# Mutating a minibinder against a CopC domain

The starting design is a 63-residue minibinder that sits against the strands of its target, a CopC domain-containing protein from Alphaproteobacteria. All structures and outcomes here are computed predictions, not experimental measurements.

Target sequence: MATKLPRALLFSILVSTLFWPSQAAAHAIVVASSPQPRQIVSQSELEIELRFNSRIDRARSRLTLLGPDGAPKALALKDTGVGERLEASAKGLEKGAYRLLWQALSVDGHVTHGEIPFEVER

Starting binder: DEYYFDEEIYEELYEIFGDELDILLKNYEGIDLYYKRYKDSDGKYIYFVYPKDDPDNWFMLVA

Structure prediction before any mutation:
Amino acid sequence: MATKLPRALLFSILVSTLFWPSQAAAHAIVVASSPQPRQIVSQSELEIELRFNSRIDRARSRLTLLGPDGAPKALALKDTGVGERLEASAKGLEKGAYRLLWQALSVDGHVTHGEIPFEVER
Amino acid sequence: DEYYFDEEIYEELYEIFGDELDILLKNYEGIDLYYKRYKDSDGKYIYFVYPKDDPDNWFMLVA
């Protein structure tokens, strides 16, 4: 039982998937992330990893961190070229709510985007 | 501030991004777009481009 997701989280995921448009094209989407959605972290430095369901053009993909002050900061990607992961480091994180904004260009030429919320506590 | 995404900003961003800009704009044909520009602490410019009535349907460019 300890490995089950809480029902509120499962309900939120289900509701979100019900409201997404039905698209015929294969779009790159995040299938795993660190930080996970709504994760609470306790450090001021963070290794960020997004894993996608398909291969992406990392040179034409973007990560941007939106912090509590509302000012976005572009994150430098660790690798370029074709792959299935976006990786970056964030440093100097203050306490507060964050949104990790991502944009991916799939090798099929489709652009997708999304957000991963998380919080920094000490 | 929010600005209208007109031919002037299109030409400016095209000089930087080339075909990448056209790839991003393909999903917005016939839609009036607006943008906000930010300068981050490393001096990079971040553009968020979106329809005024659907700002969650954005794309971004980083220069």

At the centre, binder Met60 lies against target Arg62, Thr64, Leu101, Trp102 and Gln103, flanked by binder Phe48, Trp58 and Val62. On one side, binder Tyr38, Asp40, Ser41, Asp42 and Ile46 gather around the target strand carrying Pro72, Lys73 and Ala74. From the binder's second helix, Glu20 forms a salt bridge with target Arg62, and Leu24 rests on target Val111.

## The helices and central sheet

The first variant changes binder phenylalanine 17 to leucine and leucine 24 to phenylalanine, and it scores below the start. Position 17 loses its faint contact with target Arg62, while Phe24 keeps target Val111 and adds Arg60. Binder Ile23 gains packing, and binder Trp58 adds a hydrogen bond to target His113 but leaves Leu101. The larger ring may shift the binder, though either mutation could be responsible.

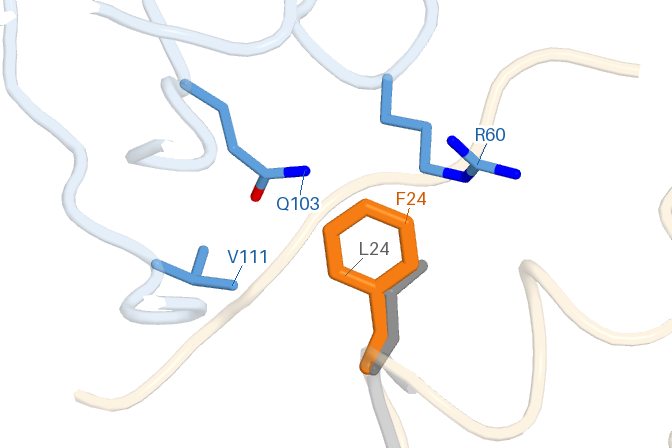
Leucine 24 to phenylalanine near target Arg60, Gln103 and Val111, with the old binder laid onto the new pose (old side chain gray, new orange, target blue). These views use one predicted model apiece and draw its polar contacts as dashes; the text counts only contacts that most of the models share.

Changing serine 41 to glutamate and methionine 60 to asparagine gives a predicted loss. Glu41 turns a hydrogen bond with target Lys73 into a salt bridge, while binder Asp40 stops packing against that lysine. Asn60 keeps the backbone hydrogen bond to target Gln103 and bonds to Thr64, but gives up methionine's broad packing. That is a plausible cause, although it is not isolated.

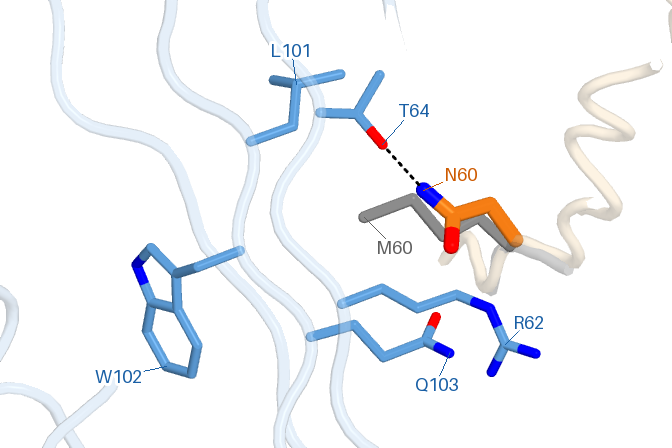
Methionine 60 to asparagine among target Arg62, Thr64, Leu101, Trp102 and Gln103.

With phenylalanine 48 to tyrosine, the modelled interaction gets much weaker. Phe48 sits against target Pro72 and Leu101, whereas the variant cannot be placed reliably. Burying a hydroxyl without a bonding partner is costly, which may be the problem on this nonpolar patch.

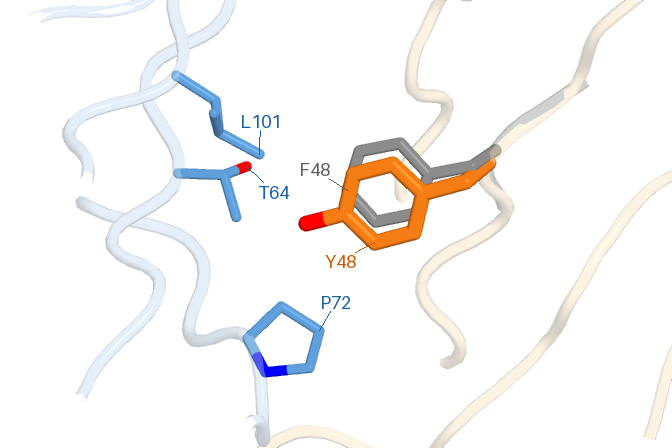
Phenylalanine 48 to tyrosine, overlaid on the earlier pose, with target Thr64, Pro72 and Leu101.

Aspartate 56 to asparagine, together with asparagine 57 to histidine, is expected to hurt. Position 56 retains its backbone hydrogen bond to target His113, and position 57 still only grazes that residue. These contacts do not explain the loss.

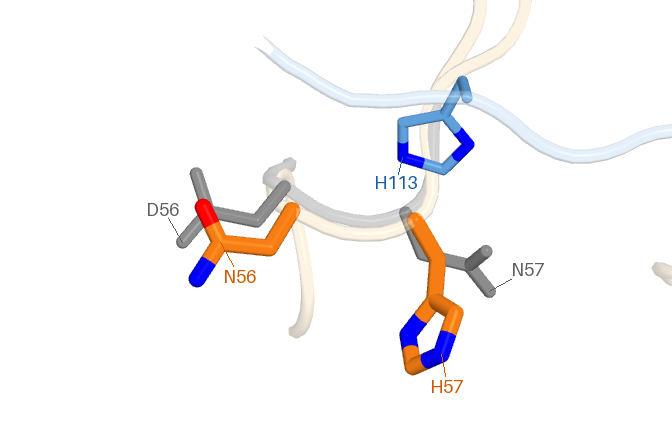
Aspartate 56 to asparagine and asparagine 57 to histidine beside target His113.

Isoleucine 23 to arginine brings a large predicted loss. Ile23 lightly brushes target Arg60, Leu105, Gly109 and Val111, and with arginine the binder's placement becomes uncertain. A long, positive side chain probably fits poorly between nonpolar residues and another arginine.

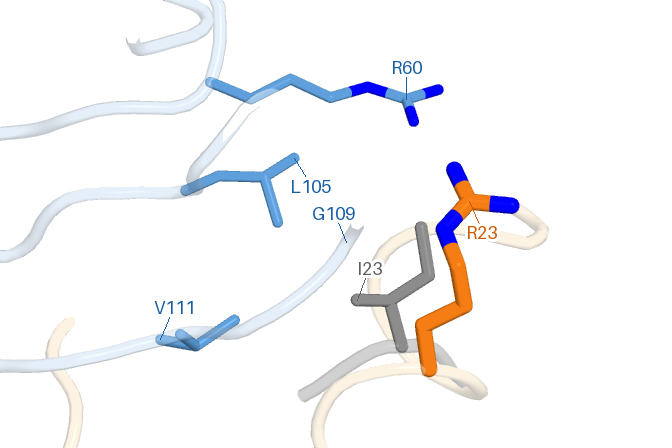
Isoleucine 23 to arginine, overlaid on the earlier pose, with target Arg60, Leu105, Gly109 and Val111.

## The hairpin and surrounding loops

A variant combining aspartate 40 to leucine with tryptophan 58 to tyrosine scores far below the start. Asp40 leans on target Lys73 and hydrogen-bonds to the Ala74 backbone, while Trp58 covers target Leu101 and His113. The variant has no dependable pose. Leucine cannot make that side-chain bond and tyrosine offers a smaller ring, so both may contribute.

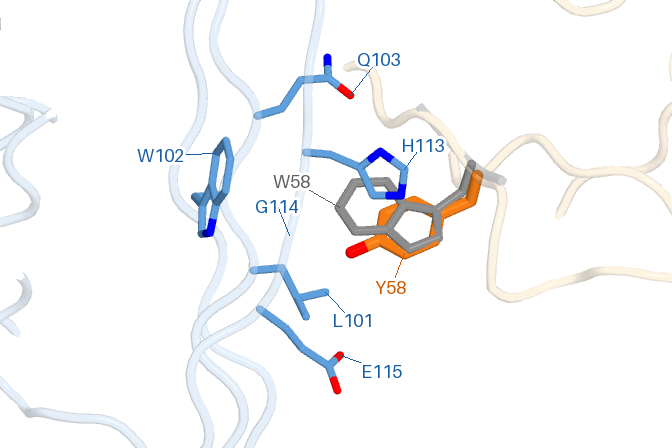
Tryptophan 58 to tyrosine near target Leu101, Gln103, His113 and their neighbours.

Lysine 44 to isoleucine, paired with valine 49 to isoleucine, gives a predicted gain. Lys44 hardly reaches target Ala74, but Ile44 packs against it, while binder Val62 loses its contact there. Position 49 has no steady target contact either way. Isoleucine suits both strands and nonpolar surfaces, so either mutation could help. Both carry forward in the best design so far.

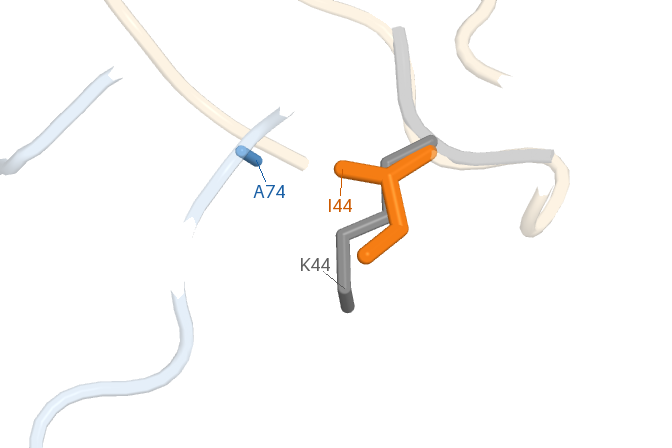
Lysine 44 to isoleucine beside target Ala74.

On this background, aspartate 40 to threonine is expected to hurt badly. Aspartate's hold on target Lys73 and Ala74 gives way to an unresolved pose. Threonine can form hydrogen bonds, but its neutral, branched side chain seems a poor substitute for the carboxylate.

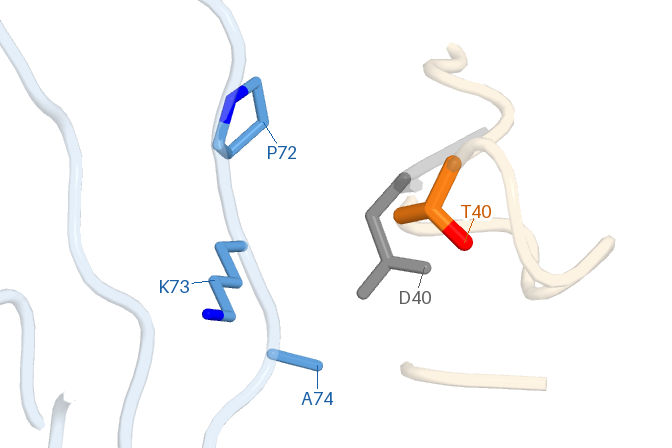
Aspartate 40 to threonine with target Pro72, Lys73 and Ala74.

The modelled interaction gets stronger with aspartate 32 to glutamate. Neither version of this loop residue contacts the target steadily, so the interface offers no explanation. Glu32 joins the best design so far.

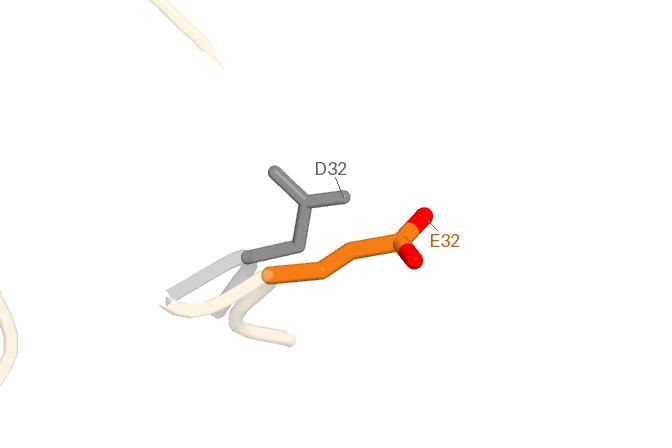
Aspartate 32 to glutamate, with no target residue close enough to draw.

Aspartate 40 to leucine, now alone, produces a large predicted loss. No trustworthy pose emerges even with binder Trp58 intact. Leucine is close to aspartate in shape, which suggests that the charge or the hydrogen bond to target Ala74 matters more than filling the space.

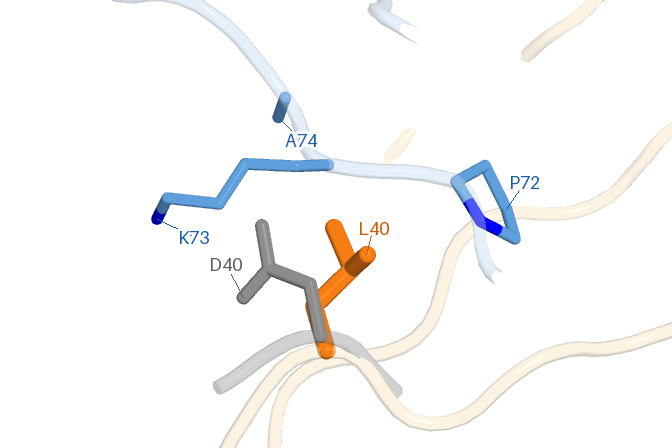
Aspartate 40 to leucine, overlaid on the earlier pose, with target Pro72, Lys73 and Ala74.

## The binder's third strand

Valine 62 to proline scores far below the best design so far. Binder Val62 rests against target Arg62, while the variant has no clear docking position. Proline lacks a backbone NH and restricts the chain's angles, so it may distort this strand.

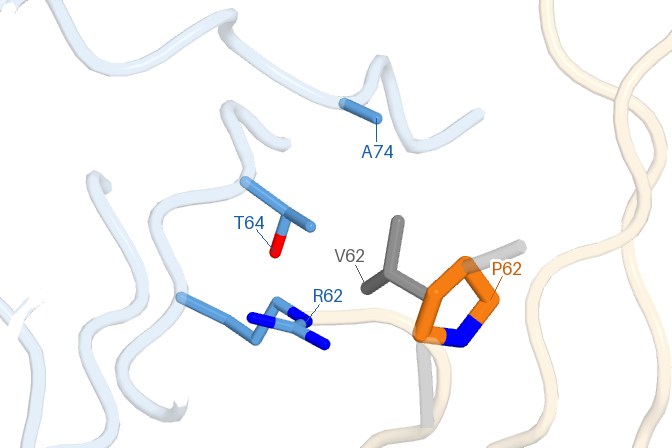
Valine 62 to proline, overlaid on the earlier pose, with target Arg62, Thr64 and Ala74.

Phenylalanine 59 to valine is expected to help, and it is kept. Both side chains only skim target Gln103, but binder Lys26 gains a hydrogen bond to the backbone of target Gly109. The benefit may be indirect, with a smaller, strand-favoring residue letting the helix settle differently.

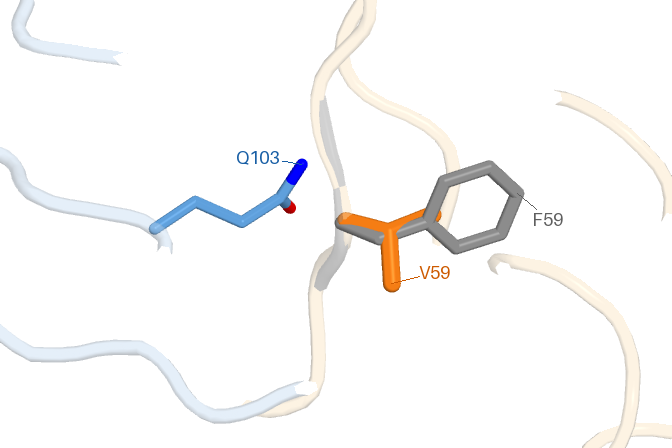
Phenylalanine 59 to valine beside target Gln103.

## Around target Pro72, Lys73 and His113

Aspartate 40 to serine makes the modelled interaction much weaker. Ser40 holds neither target Lys73 nor Ala74. Binder Asp42 also loses its salt bridge to that lysine, and binder Ile44 comes off the alanine. Asp40 therefore appears to position the whole turn.

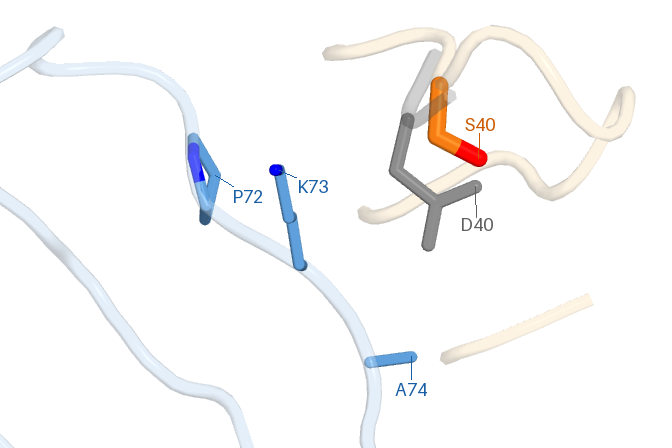
Aspartate 40 to serine with target Pro72, Lys73 and Ala74.

Tyrosine 38 to asparagine scores below the best design so far. Both residues meet target Pro72, but a small polar amide is probably a poorer partner for proline's nonpolar ring.

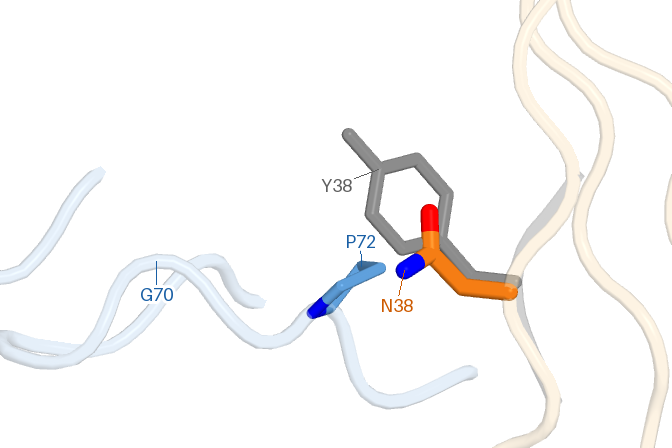
Tyrosine 38 to asparagine near target Gly70 and Pro72.

For tryptophan 58 to valine, the result is a predicted loss. Tryptophan covers target Leu101 and His113, whereas valine only brushes Gln103 and His113. Binder Asn57 gains a hydrogen bond to that histidine, but positions 56 and 58 lose their backbone bonds to it, and binder Lys26 releases target Gly109. The large ring seems to keep this side seated.

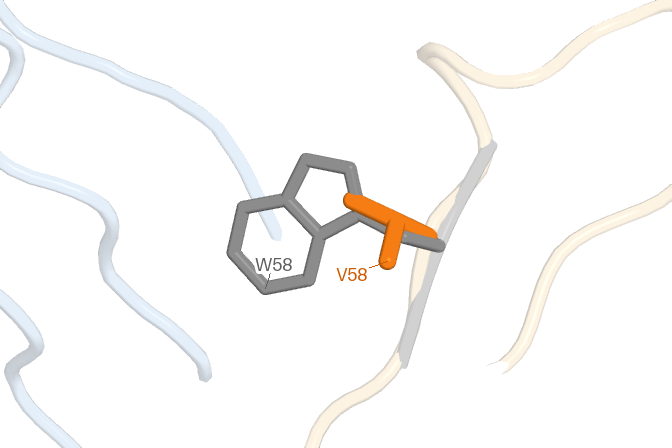
Tryptophan 58 to valine, with the old binder laid onto the new pose and no target residue close enough to draw.

Combining aspartate 40 to glutamate with serine 41 to aspartate leads to a large predicted loss. Glu40 still touches target Lys73 and bonds to the Ala74 backbone. However, binder positions 41 and 42 lose their polar links to the lysine, and Ile44 leaves the alanine. The longer acid may displace the turn, though Asp41 could also be responsible.

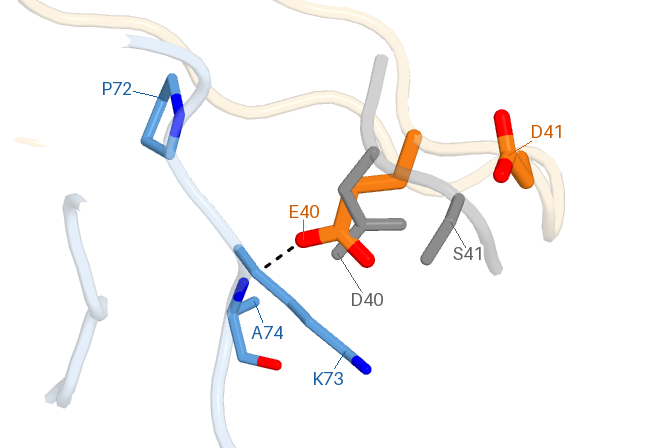
Aspartate 40 to glutamate and serine 41 to aspartate with target Pro72, Lys73 and Ala74.

Aspartate 40 to asparagine scores far below the best design so far. Asparagine is nearly the same size and could in principle keep the bond to target Ala74, yet no convincing pose results. This suggests that negative charge near target Lys73 matters.

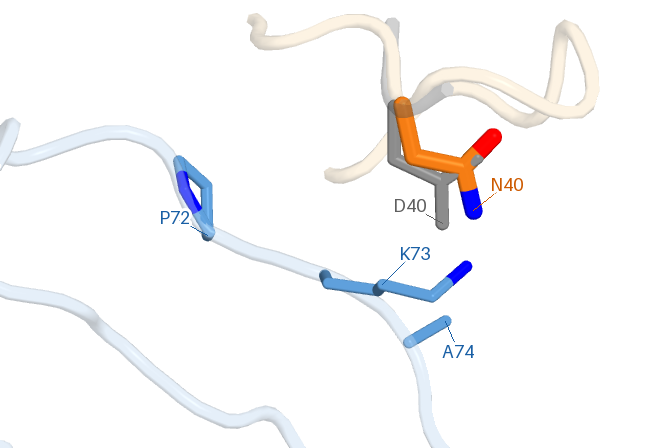
Aspartate 40 to asparagine, overlaid on the earlier pose, with target Pro72, Lys73 and Ala74.

Tyrosine 38 to leucine leaves the prediction essentially unchanged, so tyrosine stays. Leu38 still lies against target Pro72, which binder Asp40 now also touches. Binder Ile46 trades target Lys73 for Thr64, and binder Met60 loses target Leu101. Alongside the Asn38 result, this implies that nonpolar surface matters more here than aromaticity.

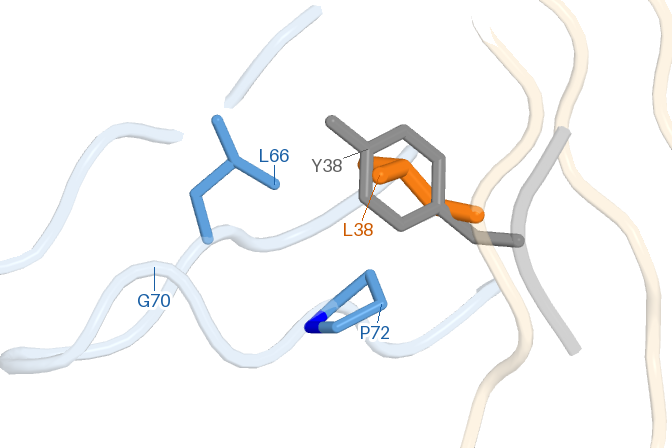
Tyrosine 38 to leucine near target Leu66, Gly70 and Pro72.

## The whole interface

The overall best design scores far above the start. It carries aspartate 32 to glutamate, lysine 44 to isoleucine, valine 49 to isoleucine and phenylalanine 59 to valine.

Final binder: DEYYFDEEIYEELYEIFGDELDILLKNYEGIELYYKRYKDSDGIYIYFIYPKDDPDNWVMLVA

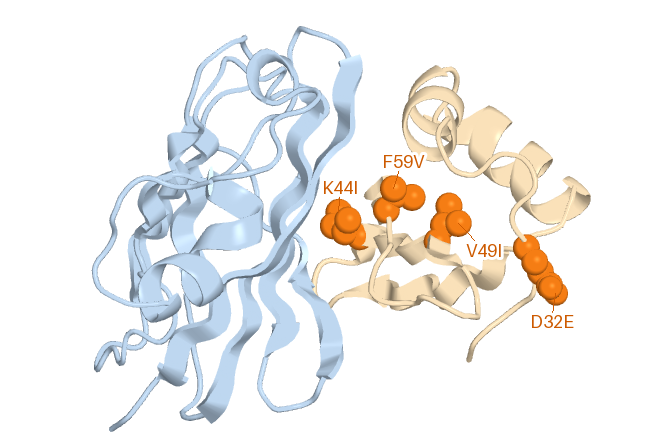
The final complex, with the target pale blue, the binder pale orange and the side chains that differ from the start as orange spheres.

The predictions favor a binder with a nonpolar centre: Phe48 against target Pro72 and Leu101, a large Trp58 over target Leu101 and His113, and probably a long Met60 reaching across target Arg62, Thr64, Leu101 and Gln103. Beside it, they favor aspartate at position 40, bonded to the target's Ala74 backbone, with binder Ser41 and Asp42 engaging target Lys73. Binder Ile44, Ile46 and either tyrosine or leucine at position 38 cover the same target strand. The helix adds nonpolar contacts through Ile23 and Leu24, and polar ones through Glu20 and Lys26, the latter pair untested by mutation.

The predictions disfavor replacing Asp40, adding polarity at positions 38 or 48, shrinking Trp58, and placing arginine at 23 or proline at 62. The computed gains all come from positions that initially touch the target faintly or have no steady contact, with the central side chains left in place.